The target is a secretion system C-terminal sorting domain-containing protein from Cyclobacteriaceae.

Target sequence: MVYPNPSISEFNVKTEYKGKMDINFISLDTEYKKLITSISSEEKVNIENIPKGNYWIIITIEGDTVYKTRWVKNE

Starting nanobody sequence: QLQLVESGGGLVQAGGSLRLSCTASGSAMFMGWFRQGPGKEREFVAVLDTIGDRIYYVDSVKGRFTISRDNAKNTLYLQMNSLKSEDTAVYYCAAWTFYEDIVNRYWGKGTRVTVSS

Backbone model:
């Protein structure tokens, strides 16, 4: 797991792992939560429908948490 | 299932200090403080990754508030200095558990902080 670089409007996961990753978006501001499953570690994750706000991100592989960070969706 | 009990709220003059405490009945992956002022929505104040020791603050409290925890007591703290009237709110402790791909968020009952001018 290398870099979530949560820019203002973009979310990318860069890693050498090439299997399925579960990316959990957990709102700090509301009860909103979203799971997005990514099969490719180099693909942009579509965050278009995620509401503006502050989030915890938890990435799991086969149920094991491998990465955690704070992230902001600006638009 | 997870219980959170806040304490330490009260009435304080502007420029003063308070220390809030939150005791958890068990372990959590993240913990934090939120607040809700009169007529406002609940807003994020400070959060802490309990394992990674990463801390995040809302900009309006940076340099004035300090979040910390005592792992042995499962207790989260918020040291509030240089209080302003705009800090008047009910302060809620929050905790997140993450188990078998299920996230749960728990709230305490809140503790009231009133900053008089």
């Amino acid at each position: 797991m290398v870099y979530p670089n949560p820019s203002i409007s973009e979310f990318n996961v860069k890693t050498e792992y090439k299997g399925k990753m579960d990316i959990n978006f957990i709102s700090l501001d509301t009860e909103y939560k979203k799971l997005i499953t990514s099969i490719s570690s180099e693909e942009k994750v579509n965050i278009e429908n995620i509401p503006k706000g502050n989030y915890w991100i938890i990435i799991t592989i086969e149920g094991d948490t491998v990465y955690k960070t704070r992230w902001v969706k600006n638009e | 299932q997870l219980q959170l009990v806040e304490s330490g709220g009260g009435l304080v003059q502007a420029g003063g200090s308070l220390r809030l405490s939150c005791t958890a009945s068990g372990s959590a992956m993240f913990m934090g403080w939120f607040r809700q002022g009169p007529g406002k929505e609940r807003e994020f104040v400070a959060v802490l990754d309990t394992i990674g020791d990463r801390i995040y603050y809302v900009d309006s409290v940076k340099g004035r508030f300090t979040i910390s925890r005592d792992n042995a007591k499962n207790t989260l703290y918020l040291q509030m200095n240089s209080l302003k009237s705009e800090d008047t709110a009910v302060y809620y402790c929050a905790a997140w558990t993450f188990y078998e791909d299920i996230v749960n968020r728990y709230w305490g009952k809140g503790t009231r902080v009133t900053v008089s001018s």

All structures and outcomes described here are a structural model's predictions, plausible but not confirmed by measurement.

The first variant carries V47->M, at a binder valine that rests against L28 and W56 of the target. Predicted binding is reduced, and the starting design remains the running best. The model cannot place this variant reliably, so there are no new contacts to read. Methionine is hydrophobic like valine but longer and more flexible, and it may fit poorly in a space suited to a compact side chain.

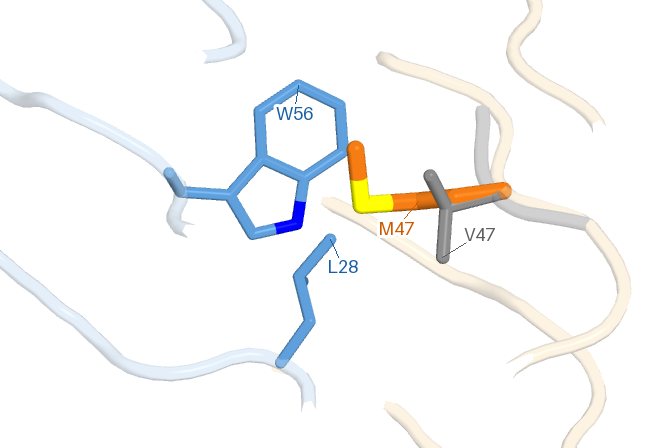
V47->M is overlaid on the earlier pose beside target L28 and W56, with the old side chain gray, the new one orange and target residues blue. Each close-up shows one of several predicted models, with close polar atoms joined by dashes; the text goes by what most predictions agree on, which may be fewer bonds.

Next comes M29->V + F30->M + L48->I + I51->Q. Binder M29 and F30 both lie against target I58 and K68, and F30 also meets target W56. L48 and I51 only graze the target, at W56 and K68 respectively. The combination reduces predicted binding and leaves the pose uncertain. Losing the aromatic ring at position 30 is a plausible cause, though the four mutations cannot be separated here.

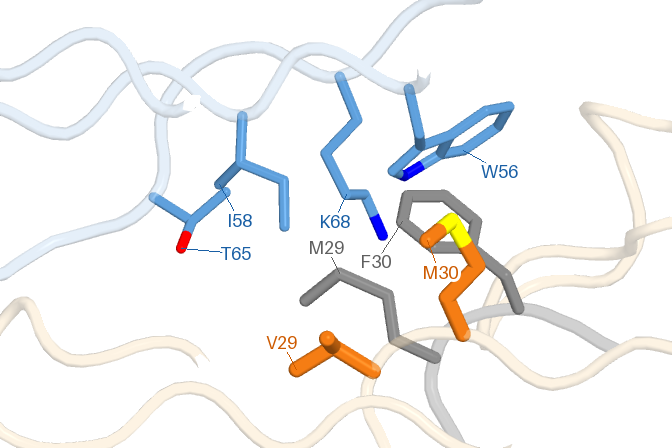
F30->M and M29->V are shown with target W56, I58, T65 and K68.

D101->H replaces a binder aspartate that sits close to another negative charge, target D22. Predicted binding is essentially unchanged, and the mutation is not kept. The histidine only brushes target D22, N24, T60 and G63, while binder F98 loses its packing against target N24. Any relief from charge repulsion may be offset by that loss, with no firm new contact to tip the balance.

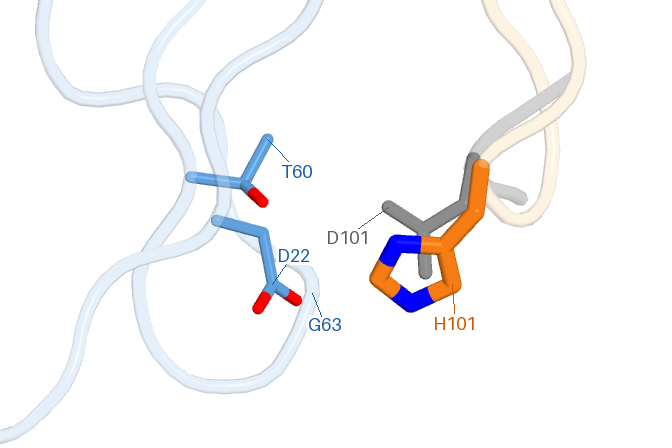
D101->H is shown with target D22, T60 and G63.

In I51->Y + G52->Y + D101->L + R105->Q, the first two positions lightly touch target K68, and D101 lies near target D22. R105 forms hydrogen bonds to the target backbone at S27, L28 and T30, along with a salt bridge to E31. The result is reduced predicted binding, with no dependable pose. The added tyrosines could crowd the interface, or glutamine could be a poor substitute for the charged arginine.

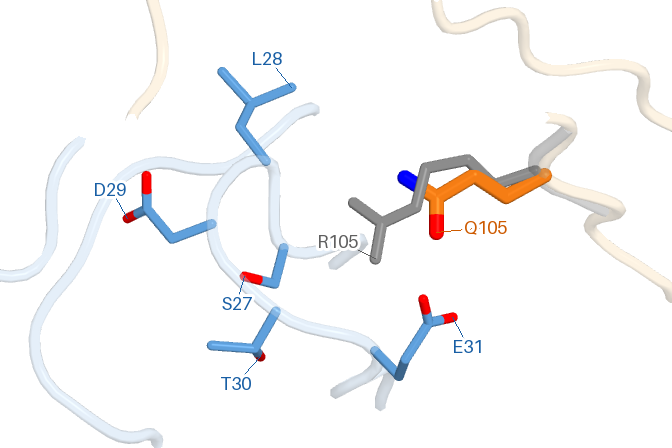
R105->Q is overlaid on the earlier pose beside target S27 through E31.

The variant M29->D + T50->K + W96->Y + D101->N alters two packing residues: M29, against target I58 and K68, and W96, against target L28 and W56. T50 has no consistent partner, and D101 neighbors target D22. Predicted binding is reduced, and the model settles on no clear arrangement. A charge at position 29 and a smaller ring at 96 might weaken hydrophobic packing, but a combined result says little about any one mutation.

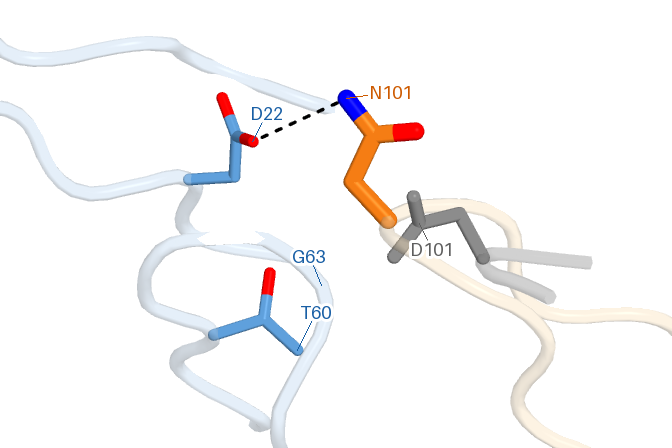
D101->N is shown with target D22, T60 and G63.

F98->K changes a binder phenylalanine that lies across target N24, I58 and T60. This single mutation reduces predicted binding, and no trustworthy pose emerges. A flat ring can cover these uncharged strand residues, whereas lysine probably offers less packing surface and brings a charge that is costly to bury.

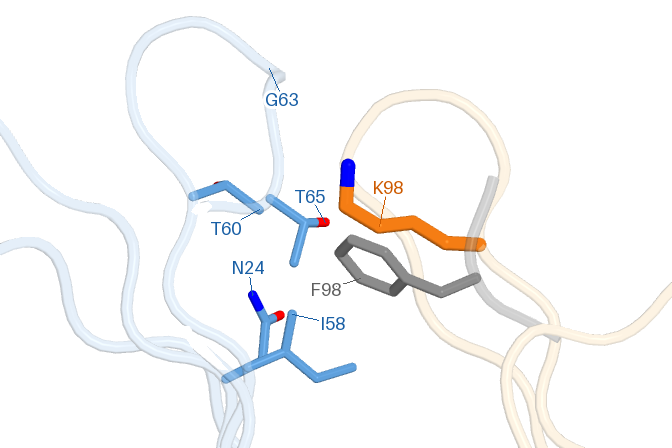
F98->K is shown with target N24, I58, T60, G63 and T65.

F30->I + V47->M + W96->L + F98->M exchanges one set of hydrophobic residues for another. V47 and W96 contact target L28 and W56, F30 contacts target W56, I58 and K68, and F98 contacts target N24, I58 and T60. Predicted binding is reduced, and the binder's position is unresolved. V47->M is unfavorable alone and could account for this, although removing three aromatic side chains may contribute. Hydrophobicity without the matching shape seems insufficient.

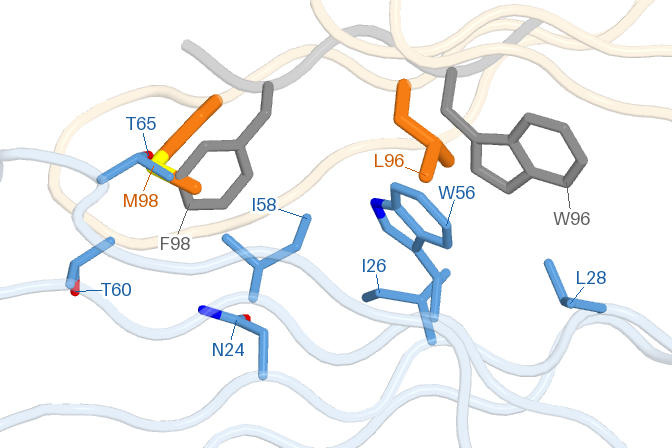
F98->M and W96->L are shown with target N24, I26, L28, W56, I58, T60 and T65.

D101->N now appears alone, at the aspartate beside target D22. Predicted binding is improved, and this variant becomes the running best. The asparagine hydrogen-bonds to target D22, N24 and T60 and rests against L35. Its amide is about the size of the old carboxylate but is neutral and can donate hydrogen bonds. Since histidine also removes the negative charge yet brings no gain, these bonds probably matter. The earlier combination containing D101->N shows how other mutations can mask a useful one.

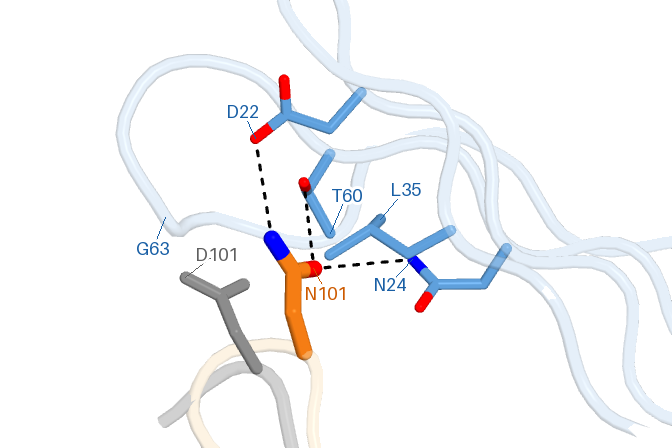
D101->N is shown with target D22, N24, L35, T60 and G63.

On this new background, R105->Y replaces the arginine that bonds to the backbone of target S27, L28 and T30 and pairs with E31. Predicted binding is reduced. Tyrosine leans on target I26 and E31 and hydrogen-bonds to the backbone of S27 and Y32, while binder F98 gains contact with target I26. These additions apparently do not replace a positive group that reaches the target loop at L28 and T30.

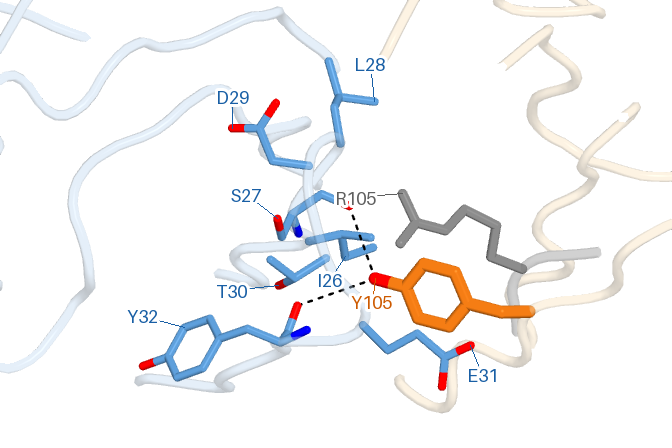
R105->Y is shown with target I26 through Y32.

F30->N + D49->P + G52->I + R105->Y combines that same arginine replacement with three mutations around target K68. D49 forms a salt bridge with this lysine, G52 grazes it, and F30 packs against it as well as target W56 and I58. Predicted binding is greatly reduced, with no reliable pose. Beyond the cost already seen for R105->Y, the variant gives up an aromatic ring and a charge pair, and proline may distort the binder's backbone.

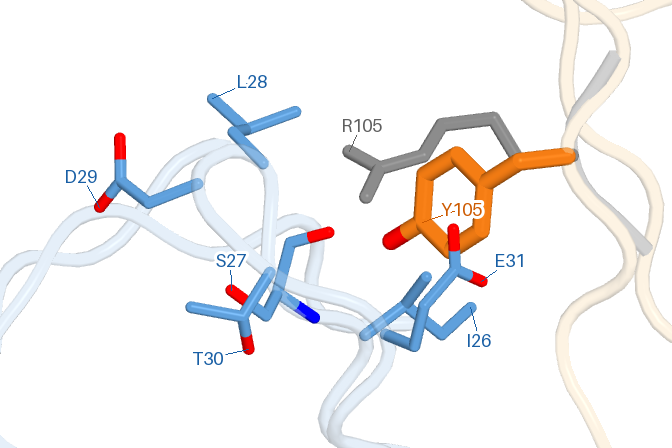
R105->Y is overlaid on the earlier pose beside target I26 through E31.

M29->F puts a ring in place of the methionine that touches target I58 and K68. This leaves predicted binding about the same, so the running best keeps methionine. Phenylalanine retains both contacts and adds target T65. The position seems to have room for a larger hydrophobic residue without rewarding it.

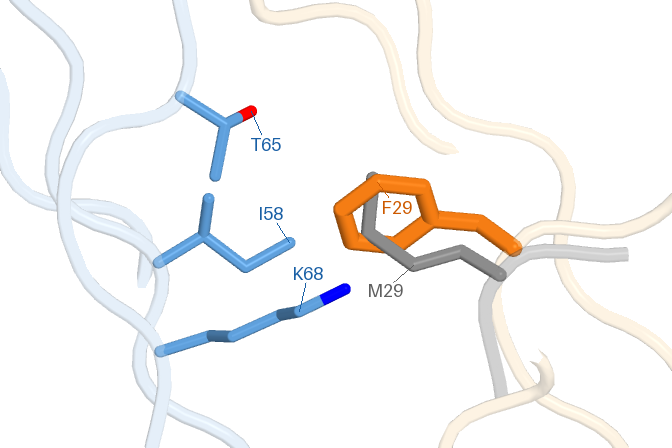
M29->F is shown with target I58, T65 and K68.

The next variant is D49->L + W96->F + F98->I + N101->D. D49 pairs with target K68, W96 covers target L28 and W56, and F98 covers target N24, I58 and T60. N101 bonds to target D22, N24 and T60 and touches L35. Predicted binding is sharply reduced, and the complex cannot be modelled with confidence. Restoring aspartate undoes the earlier gain, and the smaller side chains at 96 and 98 and the lost salt bridge may add to the cost.

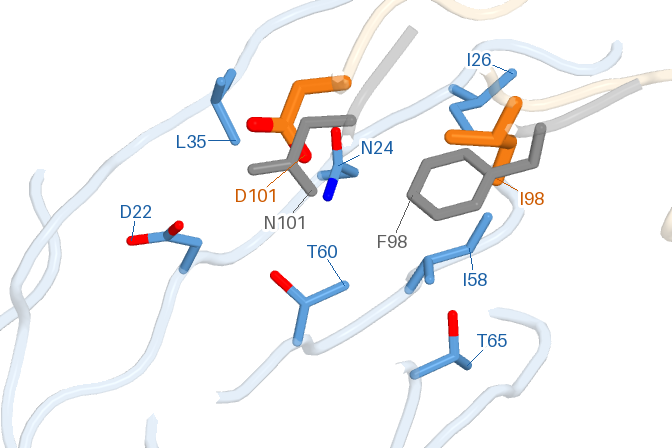
N101->D and F98->I are overlaid on the earlier pose beside target D22, N24, I26, L35, I58, T60 and T65.

R54->N shortens a binder arginine that makes only glancing contact with target K68. The mutation improves predicted binding and joins D101->N in the running best. The new asparagine sits against target W56 and hydrogen-bonds to the backbone of K68. A short, neutral side chain probably fits more closely here, and it also avoids placing a positive charge beside the lysine.

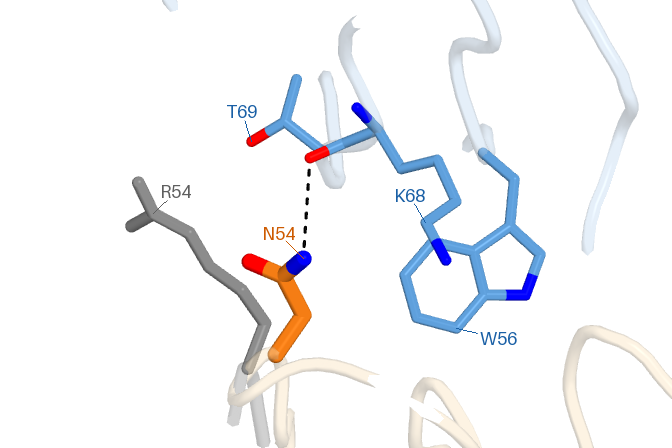
R54->N is shown with target W56, K68 and T69.

V103->S alters a valine that packs against target I26 and K33 and makes a backbone hydrogen bond to K33. Predicted binding is effectively unchanged, and the running best stays as it is. Serine gives up the packing against target K33 but keeps the I26 contact and the hydrogen bond. A bond made through the backbone needs no particular side chain, which may explain the tolerance.

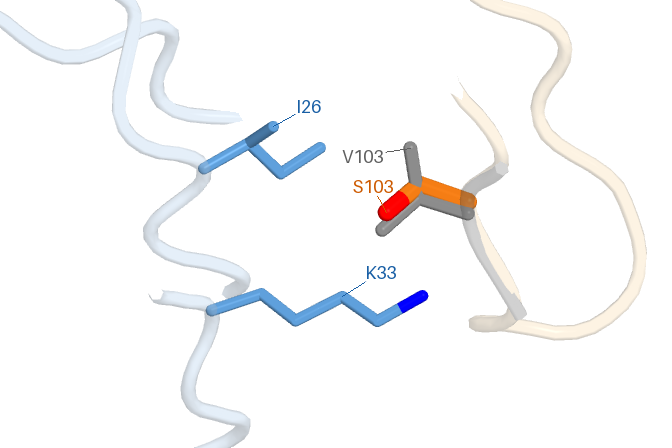
V103->S is shown with target I26 and K33.

W96->M removes the binder tryptophan that lies against target L28 and W56. Predicted binding is reduced. Methionine touches target I26 and W56 but no longer L28. Elsewhere, binder F98 picks up target I26, and binder N54 loses its packing on target W56. The broad, rigid indole ring likely fills this hydrophobic patch in a way that a thin, flexible chain cannot.

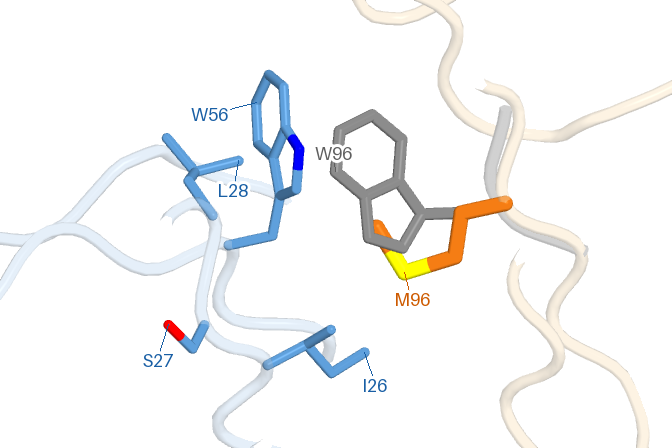
W96->M is shown with target I26, S27, L28 and W56.

F30->I, this time alone, replaces the ring that spans target W56, I58 and K68. The outcome is a reduction in predicted binding. Isoleucine reaches only target W56, a residue with which binder D49 gains contact and binder W96 loses it. The shorter, branched side chain seems unable to bridge the patch, and it may unsettle the neighboring packing as well.

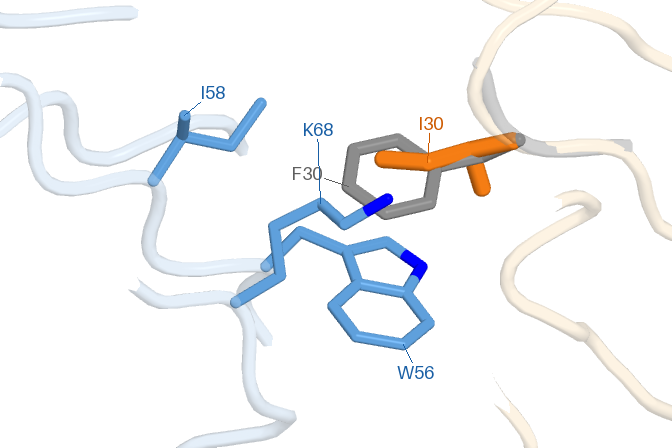
F30->I is shown with target W56, I58 and K68.

R105->P changes the arginine that, in the current running best, bonds to the backbone of target S27 and T30 and pairs with E31. Predicted binding is strongly reduced, and the model finds no convincing placement. Proline has neither a charge nor a hydrogen-bond donor, and it restricts the backbone. It probably removes the hold on the target loop and may also reshape the binder's own loop.

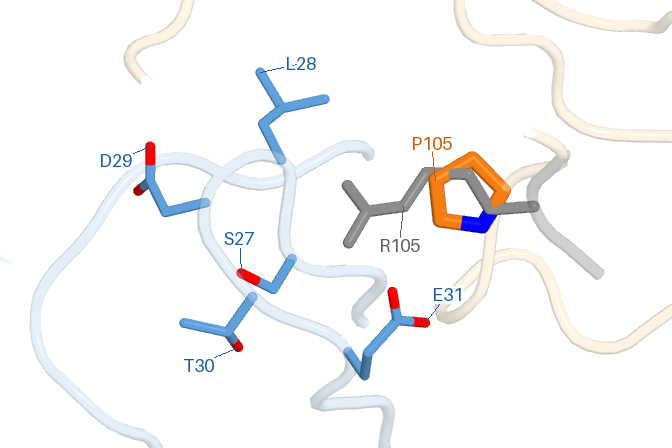
R105->P is overlaid on the earlier pose beside target S27 through E31.

In T50->D + E100->K + V103->S + R105->K, the first two positions have no stable contact with the target. V103 meets target I26 and K33, and R105 engages target S27, T30 and E31. Predicted binding is improved, and all four mutations enter the running best.

Binder D50 takes over from D49 in the salt bridge with target K68. K100 rests against target G63 and forms a salt bridge with D64, an acid that the old glutamate could have repelled. S103 keeps the contact with target I26 and the backbone bond to K33, and binder F98 now reaches I26 too. K105 bonds to the backbone of target L28 and T30 without pairing with E31. Because V103->S alone is neutral, the new charge pairs are an attractive explanation, but neither is tested separately.

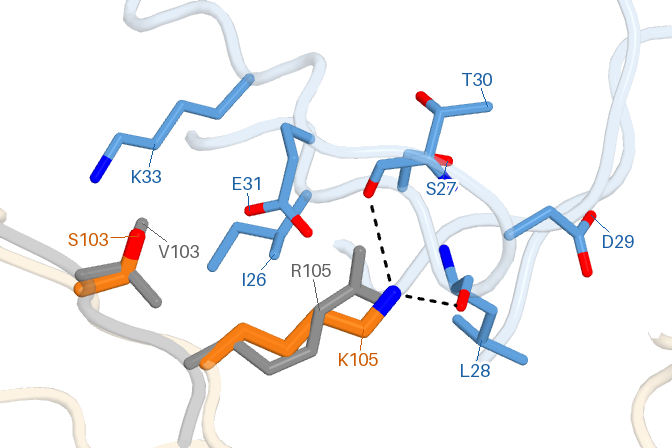
R105->K and V103->S are shown with target I26 through E31 and K33.

K105->R returns arginine to the position where lysine bonds to the backbone of target L28 and T30. Predicted binding is about unchanged, so lysine stays. Arginine keeps those bonds and regains the salt bridge with target E31, which suggests that this bridge adds little and that either positive side chain can serve the loop. It also points to T50->D, E100->K or both as the likely source of the preceding gain.

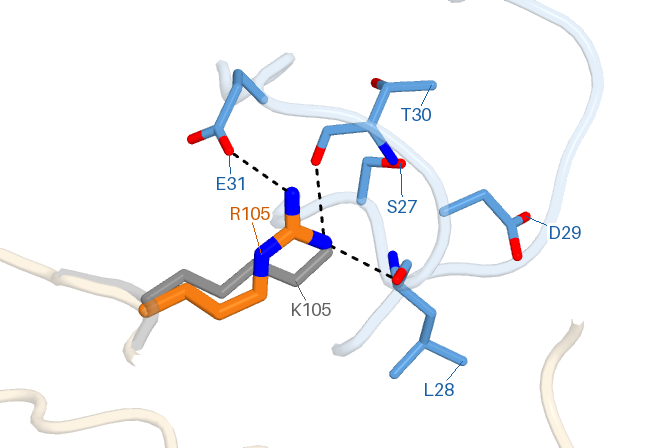
K105->R is shown with target S27 through E31.

The best design overall carries T50->D + R54->N + E100->K + D101->N + V103->S + R105->K. Its predicted binding is greatly improved over the start, and the model has moderate confidence in its interface.

Final nanobody sequence: QLQLVESGGGLVQAGGSLRLSCTASGSAMFMGWFRQGPGKEREFVAVLDDIGDNIYYVDSVKGRFTISRDNAKNTLYLQMNSLKSEDTAVYYCAAWTFYKNISNKYWGKGTRVTVSS

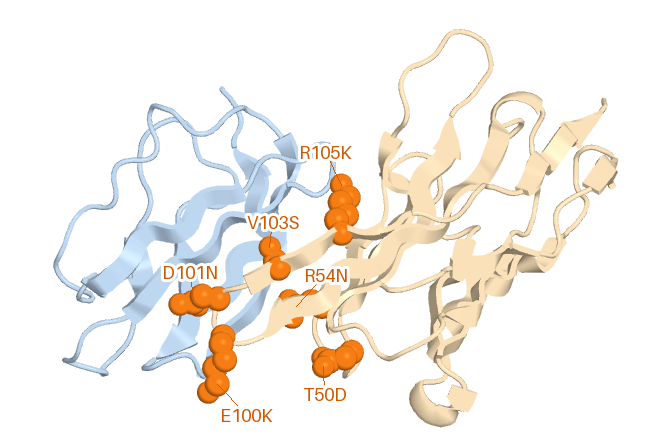
The final complex is shown with the target pale blue, the binder pale orange and the side chains that differ from the start as orange spheres.

The predictions favor a binder that covers the target's hydrophobic surface at I26, L28, W56 and I58 with closely fitting side chains. Binder F30, W96 and F98 supply aromatic rings and V47 a compact aliphatic group, and the single replacement tried at each reduces predicted binding. Binder F34 and Y56 also contact this surface, although their importance is untested. Position 29 accepts methionine or phenylalanine, and position 103 accepts valine or serine.

Around that core, the model favors polar groups matched to their neighbors. Asparagine suits binder position 101, facing target D22, N24 and T60, and binder position 54, beside target W56 and the K68 backbone. Lysine or arginine at 105 suits the backbone of the target loop around L28 and T30. An acid at 50 facing target K68 and a lysine at 100 facing target D64 also appear favorable, though the evidence comes only from a combination. The changes to avoid are a negative charge beside target D22, non-aromatic replacements for the core rings, methionine at 47, and tyrosine or especially proline at 105.